Q: The target is a bacterial response regulatory domain-containing protein.

Target sequence: MNVIDILIIEDNRHDEVMILDALREHNIQDKIHVLRDGKEALDYFFGPQGCLGKVGICYPRVVLLDLNLPKVGGIEVLKRLKSDERTRDIPVIIFTSSDEAKDRNESSLLGANSYIVKPLNANCFSRSVADIASYWLMMNRTPYREA

Starting minibinder: MSKEERERRREFIRLFTPLFFASLNLLYKAEEKGLKKGTKKLRKFKKDMIDLYKSMKGFTDESFKRLRKFGKKLEKLVEEVEKEAQ

Here is the predicted structure of the unmutated complex.
């Protein structure tokens, strides 16, 4: 059984590298998978060869989702994940440069489990990644999820 | 865990998570602005919330009461950080 702990959906290679470095620096050795646009995200979950079409595949324990994605935007990915009973219980954490109230409010209404604005300072950025990952991995070990 | 306990856990986390992450967003802003008092208080707030989750013995009325106190404390911290930033 292939288990992905952290699924990262991020098109910016600089941010991807910073996220992966932060996880390594903070000794987060969970299984990580990266997708680079919203279409890859939808194909991953809902495509003909995606998770919903494969027997015995476990969904990721947490999704880190940037709102600013090419092809299919992050809001649409979030909407799709939260409107399907098979995926709606997967925690989706918005990690994005947007600090706009519209984006925060829409993400909340669509069911995002948390929202972090990407810090501008590199050290703060690194800690934010570690805080997000540690928090949600801690929460996902509850008996509720395992049932 | 009973169905009732699973439902209480879900509700607790639904309230806990936004509060925790609001505090993290405020913490990172305080750190980026060099706000020493706010940063120190927000780091303690973060630790105390994690300690609440790890130490509580279930999703009881007392657990929810403690969580509400953190909510009020964060409201005060927002004001303190805003004042420090002036």
């Amino acid at each position: 059984m292939n288990v992905i702990d952290i699924l990262i959906i991020e098109d910016n290679r600089h941010d991807e590298v910073m996220i992966l470095d932060a996880l390594r620096e903070h000794n987060i050795q969970d299984k990580i998978h990266v997708l680079r646009d919203g279409k890859e995200a939808l194909d991953y979950f809902f495509g003909p060869q995606g998770c919903l079409g494969k027997v015995g595949i476990c969904y990721p324990r947490v999704v880190l989702l940037d709102l600013n994605l090419p092809k299919v935007g992050g809001i649409e990915v979030l909407k799709r994940l939260k409107s399907d009973e098979r995926t709606r219980d997967i925690p989706v954490i918005i990690f994005t440069s947007s600090d706009e109230a519209k984006d925060r409010n829409e993400s909340s209404l669509l069911g995002a489990n948390s929202y972090i604005v990407k810090p501008l300072n590199a050290n703060c950025f690194s800690r934010s990644v570690a805080d997000i990952a540690s928090y949600w991995l801690m929460m996902n070990r509850t008996p509720y999820r395992e049932a | 865990m009973s169905k009732e306990e699973r439902e209480r856990r879900r509700e607790f986390i639904r309230l806990f998570t936004p509060l925790f992450f609001a505090s993290l967003n405020l913490l990172y802003k305080a750190e980026e602005k060099g706000l020493k008092k706010g940063t120190k208080k927000l780091r303690k707030f973060k630790k105390d919330m994690i300690d609440l989750y790890k130490s509580m013995k279930g999703f009881t009325d007392e657990s929810f009461k403690r969580l509400r106190k953190f909510g009020k404390k964060l409201e005060k911290l927002v004001e303190e950080v805003e004042k420090e930033a002036q």

A: All structures and binding changes here are computational predictions, not experimental observations.

Q: What happens with Ile13Glu, Phe20Tyr and Tyr28Ile, all in the binder's first helix?

A: The variant is predicted to be tolerated, and the parent stays. Glu13 rests against the target's Met139 as isoleucine does. Ile28 keeps contact with the target's Pro119 but cannot hydrogen-bond to its Asp131. Tyr20 picks up a bond to that aspartate, which may compensate.

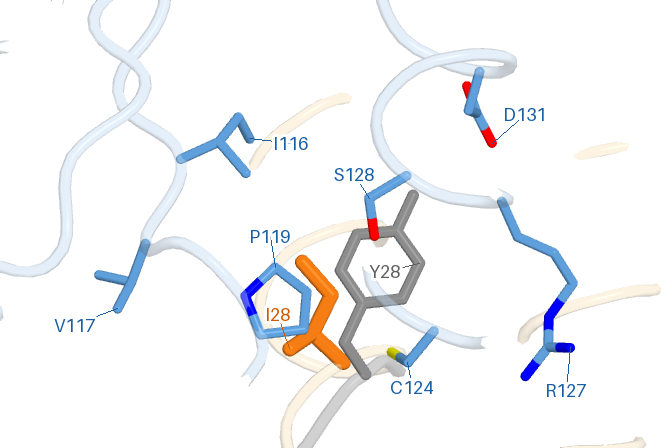
Tyr28Ile near the target's Pro119, Cys124 and Asp131, with the old side chain gray, the new one orange and target residues blue. The close-ups each come from a single predicted structure, whose polar contacts are dashed; some don't hold up in repeat predictions, and the text doesn't count them.

Q: How about Arg9Val and Thr17Asn, with Tyr53Phe in the second helix?

A: Predicted binding is weaker. Valine cannot reproduce Arg9's hydrogen bond to the backbone of the target's Met139. Asn17 keeps threonine's bond to the target's Tyr135 and adds one to the Asn113 backbone, but loses contact with Trp136, perhaps for want of a methyl group. Phe53 retains tyrosine's packing.

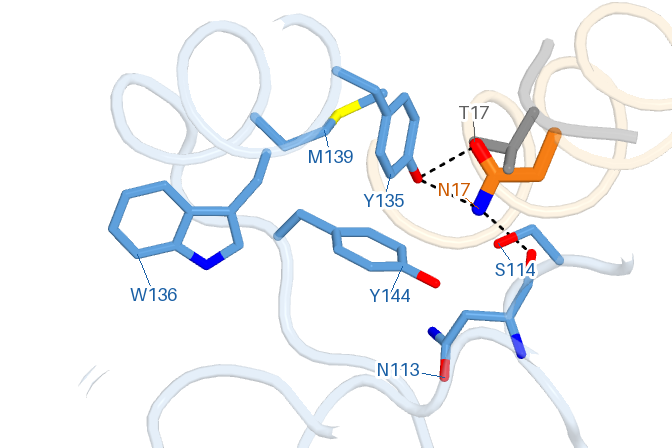
Thr17Asn beside the target's Asn113, Tyr135 and Trp136.

Q: And Arg10Leu, Ile13Glu and Asn25Ile?

A: This is a large predicted loss. Position 10 has little contact either way, and Glu13 still meets the target's Met139. The likelier cause is position 25: asparagine hydrogen-bonds to the target's strand backbone at Tyr115 and Val117, whereas isoleucine has no polar side-chain atoms and only grazes the strand.

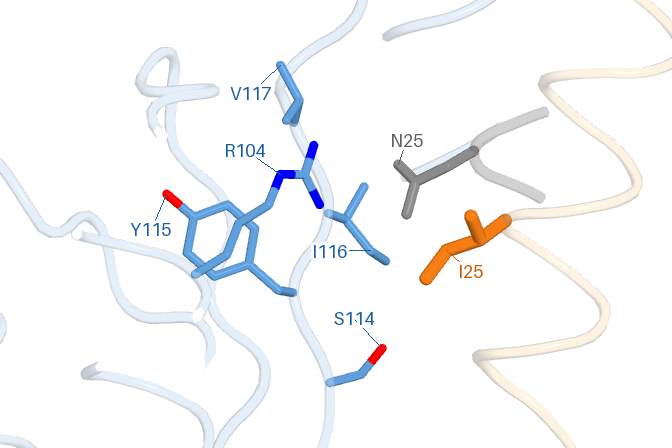
Asn25Ile beside the target's Tyr115, Ile116 and Val117.

Q: What do Phe16Thr and Tyr28Leu do?

A: Together they are expected to hurt. Thr16 still touches the target's Tyr135 and Met139, though it has less surface to offer than a ring. Leu28 packs against the target's Pro119, Cys124 and Ser128 but drops the Asp131 hydrogen bond. Unlike in the Ile28 variant, no Tyr20 supplies a replacement, which may matter.

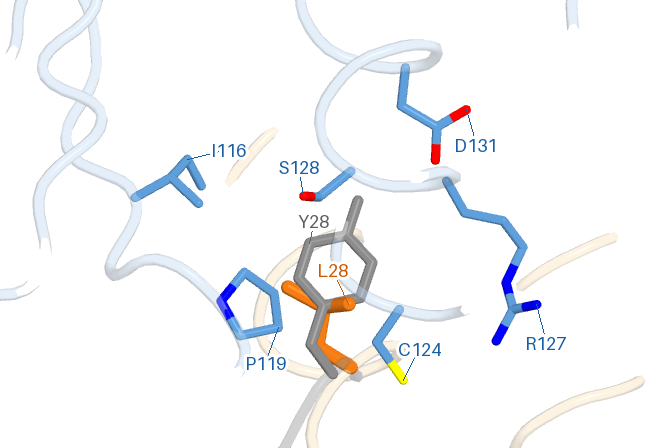
Tyr28Leu among the target's Pro119, Cys124, Ser128 and Asp131.

Q: What about Arg10Glu with Glu32Tyr?

A: The pair underperforms in silico. Neither residue at position 10 holds a steady contact. Glu32 lies against the target's Pro119 and hydrogen-bonds to the loop backbone at Leu120 and Asn121. Tyrosine still touches the loop but loses the bonds and the proline contact, suggesting that a carboxylate suits this spot better.

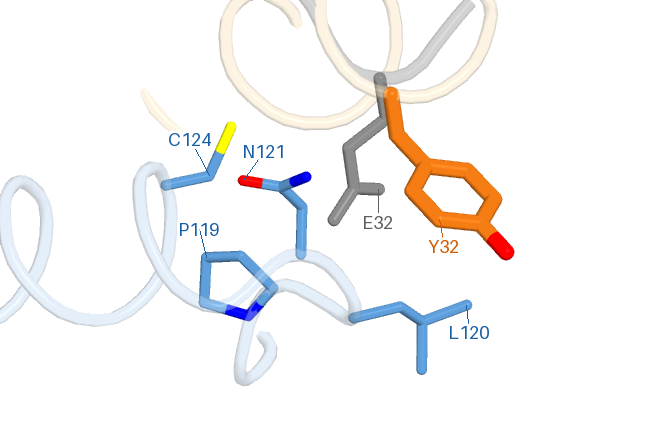
Glu32Tyr at the target's Pro119, Leu120 and Asn121.

Q: How do Phe20Asp, Lys29Arg and Glu32Leu fare?

A: They are predicted to be severely damaging. No reliable binding arrangement emerges, so the new contacts are unknown. Aspartate removes a ring that lies against the target's Tyr135, and leucine cannot make Glu32's loop hydrogen bonds. Arginine at least preserves the charge that pairs Lys29 with the target's Asp99.

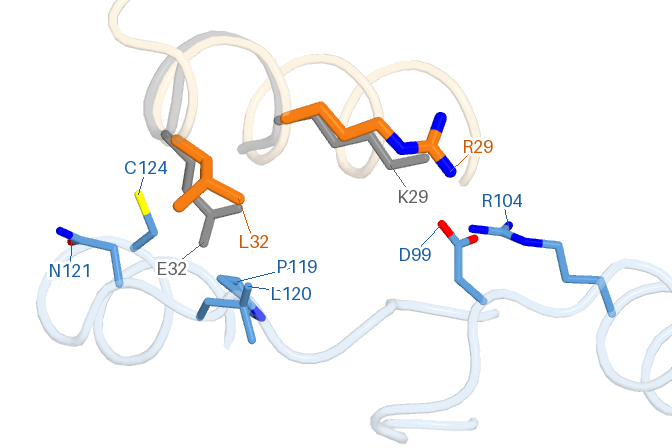
Glu32Leu and Lys29Arg laid onto the parent's pose, near the target's Asp99, Arg104, Leu120 and Asn121.

Q: Suppose the substitutions are Phe16Trp, Phe21Gln and Tyr28His?

A: Predicted binding is far weaker, and the binder's placement is uncertain. In the parent, Phe21 sits among the target's Ser114, Ile116, Ile132 and Tyr135, a mostly hydrophobic patch that probably suits glutamine poorly. The bulkier Trp16 and shorter His28 could also contribute.

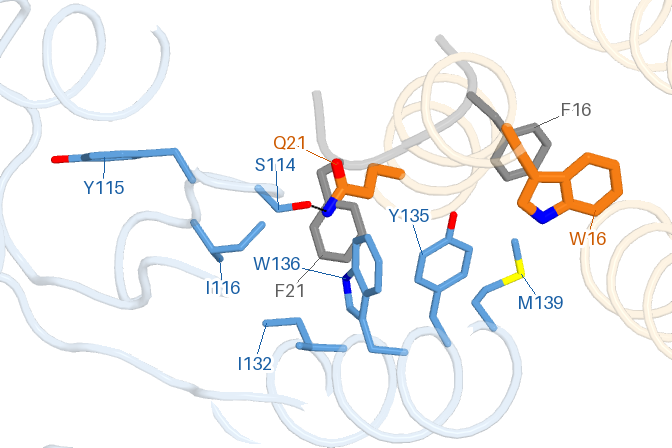
Phe21Gln and Phe16Trp near the target's Ile116, Ile132, Tyr135 and Met139.

Q: What comes of Asn25Gln and Tyr53Phe?

A: The result is a predicted loss. Phe53 packs against the target's Met138 and Met139 just as tyrosine does. Gln25 keeps the bond to the target's Val117 backbone but loses the Tyr115 bond and the Ile116 contact, as though an extra methylene spoils the amide's fit to the strand.

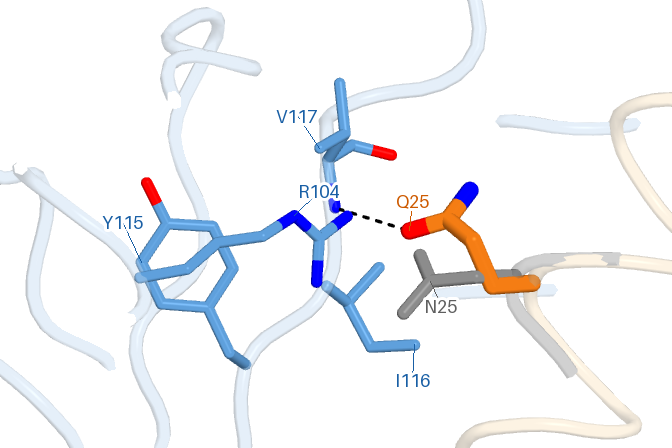
Asn25Gln alongside the target's Tyr115, Ile116 and Val117.

Q: And Phe20Tyr with Arg43Glu?

A: This variant is predicted to be advantageous and becomes the parent. Arg43, in the second helix, sits close to the target's Arg127, like charge against like; glutamate forms a salt bridge there instead. Tyr20 simply keeps the packing against the target's Tyr135. The charge reversal is the likelier source of the gain, though it is not isolated.

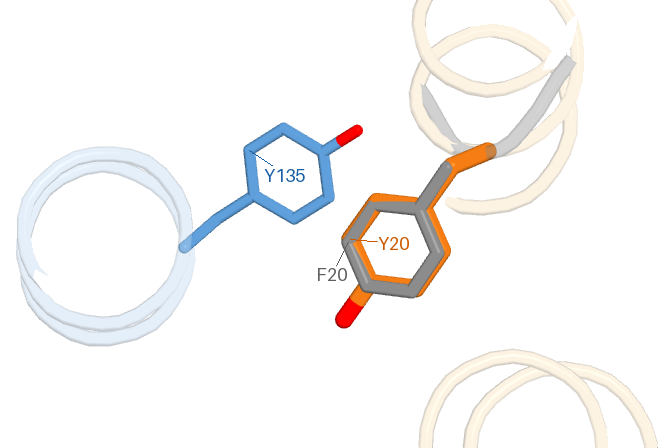
Phe20Tyr against the target's Tyr135.

Q: On that parent, what do Phe16Gly, Phe21His and Asn25Gln do?

A: They are expected to hurt badly, and the binder shifts position. Gly16 has no side chain to cover the target's Tyr135 and Met139. His21 hydrogen-bonds to the target's Ser114 but leaves the hydrophobic patch, while Gln25 makes no lasting contact. Losing packing and strand bonds together probably lets the helix slide.

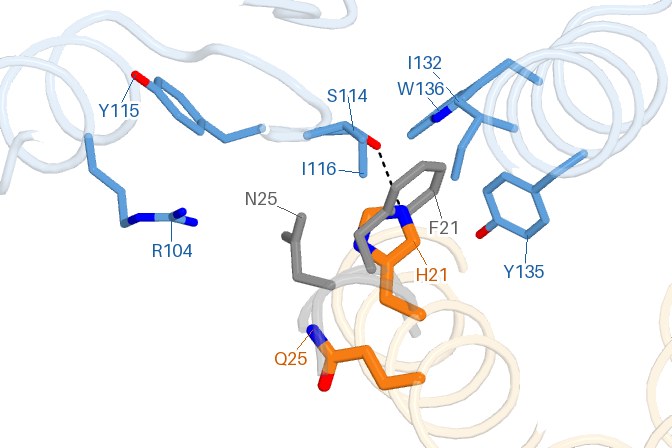
Phe21His and Asn25Gln near the target's Ser114, Tyr115, Ile116 and Tyr135.

Q: What about Leu27His, Tyr28Met and Lys29Tyr?

A: The variant underperforms by a wide margin in silico. His27 touches the target's Arg127 more than leucine does, but Met28 gives up the hydrogen bond to the target's Asp131, and Tyr29 loses the salt bridge to its Asp99. The binder's Asn25 also loses a strand bond. Nonpolar packing apparently fails to cover these polar losses.

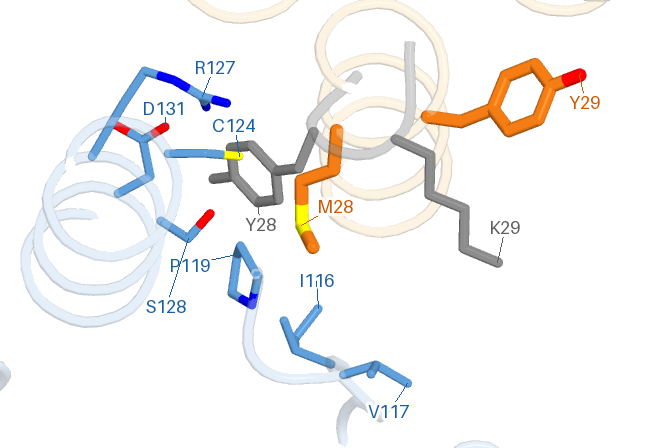
Tyr28Met and Lys29Tyr near the target's Ile116, Pro119, Cys124 and Asp131.

Q: How does Leu24Asn with Tyr28Phe turn out?

A: Predicted binding is much weaker, with a displaced pose. The smaller, polar Asn24 loses leucine's packing against the target's Ile116. Phe28 lacks the hydroxyl that bonds to the target's Asp131 and only brushes that residue and Arg127. Either change could unseat the helix.

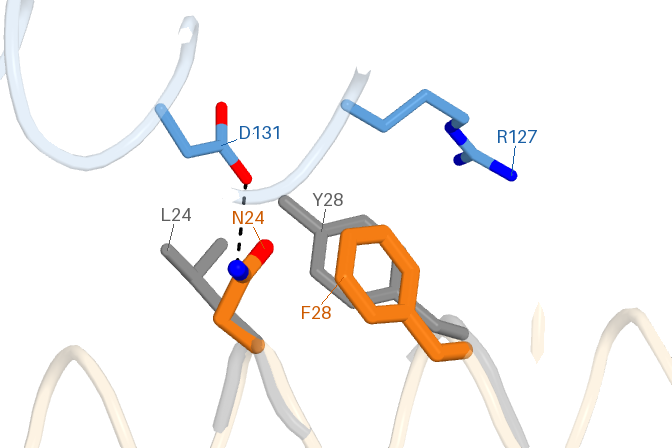
Tyr28Phe and Leu24Asn near the target's Arg127 and Asp131, with the old binder laid onto the new pose.

Q: What about Glu7Lys, Leu15Glu and Tyr53Phe?

A: This is a predicted gain, and all three substitutions pass into the new parent. Positions 7 and 15 make no steady target contact before or after. Phe53 keeps the target's Met139 but loses Met138, while the binder's Arg9 and Ile13 move from Met139 toward Asn140. These contacts do not clearly explain the gain, and Tyr53Phe also appears in earlier losing variants.

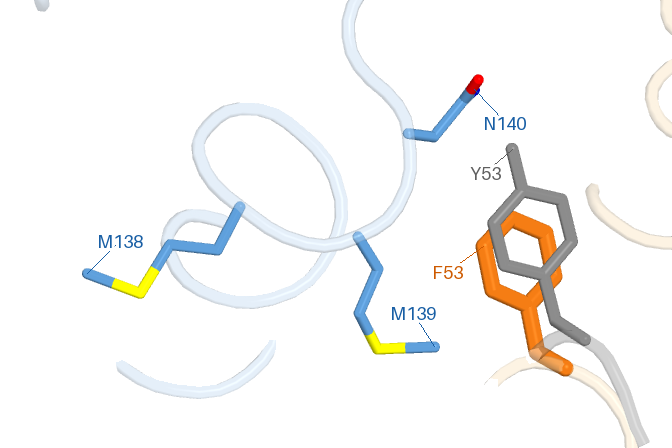
Tyr53Phe beside the target's Met138, Met139 and Asn140.

Q: What follows from Phe16Tyr and Tyr28Arg?

A: They are predicted to be highly damaging. Tyr16 leaves the target's Tyr135 for Met138 and Met139. Arg28 forms a salt bridge with the target's Asp131, but brings positive charge near Arg127 and abandons the packing against Ile116, Pro119 and Ser128. The bridge seems a poor trade for tyrosine's fit.

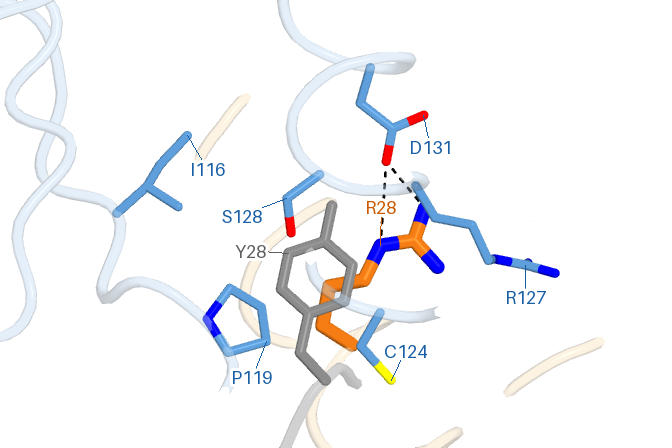
Tyr28Arg among the target's Pro119, Arg127 and Asp131.

Q: And Arg9Leu with Glu43Gln?

A: The pair is expected to hurt. Leu9 finds the target's Tyr144 but forfeits arginine's hydrogen bonds to Asn140 and the Arg141 backbone. Neutral Gln43 loses the salt bridge with the target's Arg127. This fits a preference for negative charge at position 43, although either substitution could be responsible.

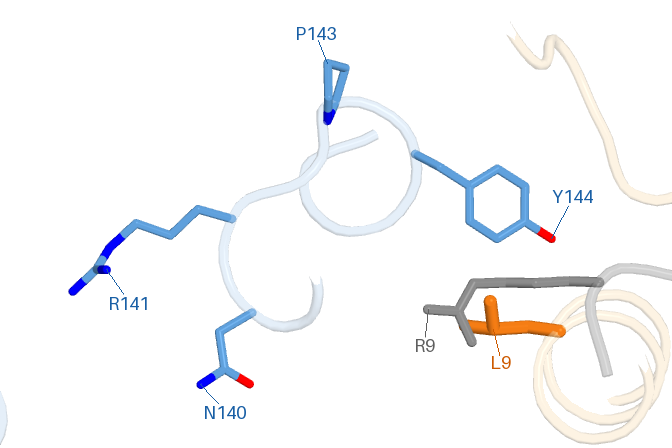
Arg9Leu near the target's Asn140, Arg141 and Tyr144.

Q: How do Lys29Gln, Glu31Asp and Lys46Ala compare?

A: Predicted binding is weaker than the parent's, plausibly because each breaks a salt bridge. Gln29 only skims the target's Asp99. Asp31 still touches the target's Cys124 but seems too short to pair with Arg127. Ala46, in the second helix, offers nothing to the target's Asp131.

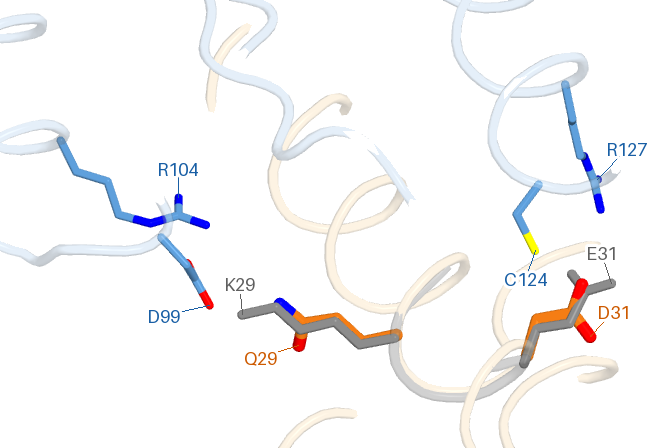
Glu31Asp and Lys29Gln near the target's Asp99, Arg104, Cys124 and Arg127.

Q: What happens with Tyr20Glu, Glu32Leu and Ile50Gln?

A: The predicted loss is large, and no dependable pose remains. The substitutions remove the ring against the target's Tyr135, the carboxylate that bonds to its Leu120 and Asn121, and a hydrophobic partner for its Met139. The other variant combining an acid at position 20 with Leu32 behaves alike, so their roles cannot be separated.

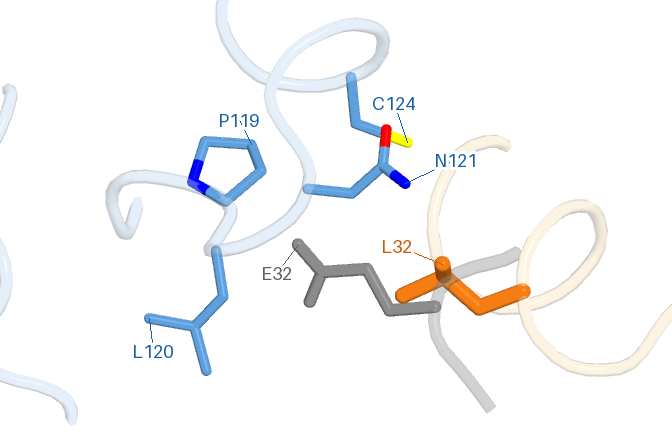
Glu32Leu at the target's Pro119, Leu120 and Asn121.

Q: And Phe21Trp with Lys46Arg?

A: This variant underperforms markedly in silico. Arg46 keeps the salt bridge to the target's Asp131. Trp21 retains phenylalanine's partners, hydrogen-bonds to the target's Ser114 and reaches Asp131, which the binder's Leu24 no longer touches. Crowding by the larger ring is possible, but the contacts do not account for so large a drop.

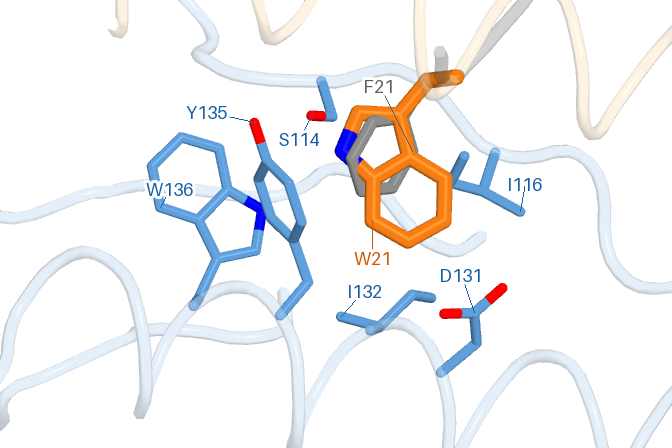
Phe21Trp among the target's Ser114, Ile116, Asp131, Ile132 and Tyr135.

Q: Which design is best overall?

A: It carries Glu7Lys, Leu15Glu, Phe20Tyr, Arg43Glu and Tyr53Phe. Its predicted binding is stronger than the starting design's, and its interface is modelled with confidence.

Final sequence: MSKEERKRRREFIREFTPLYFASLNLLYKAEEKGLKKGTKKLEKFKKDMIDLFKSMKGFTDESFKRLRKFGKKLEKLVEEVEKEAQ

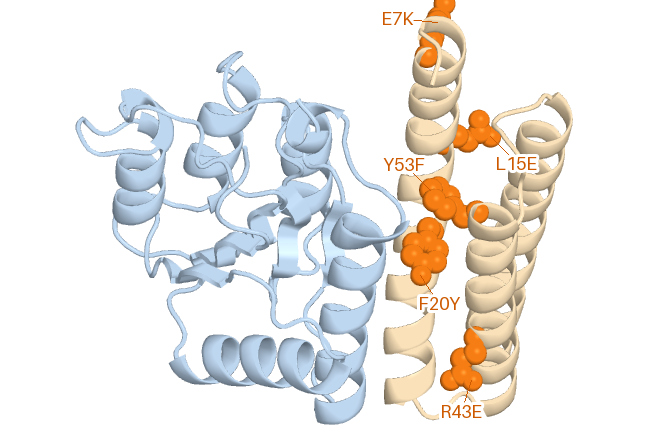
The final complex, with the target pale blue, the binder pale orange and side chains that differ from the start as orange spheres.

Q: What does this target want from a binder?

A: The predictions favor a hydrophobic center on the first helix: Phe21 and Leu24 against the target's Ile116 and its neighbors, with Phe16, Thr17 and an aromatic residue at position 20 around its Tyr135. From the second helix, Ile50 and Phe53 cover the target's Met139.

Around that center, they favor well-fitted polar groups. The binder's Asn25, Glu32 and Arg9 hydrogen-bond to the target's backbone, and Tyr28 combines packing with a bond to the target's Asp131. Charges are best complemented, with the binder's Glu31 and Glu43 facing Arg127, Lys46 facing Asp131, and Lys29 facing Asp99.

They disfavor polar or larger residues at binder position 21, acids at 20, positive charge near the target's Arg127, and replacing the backbone-bonding side chains with nonpolar or longer ones. Because every variant combines substitutions, these preferences for individual positions remain inferences.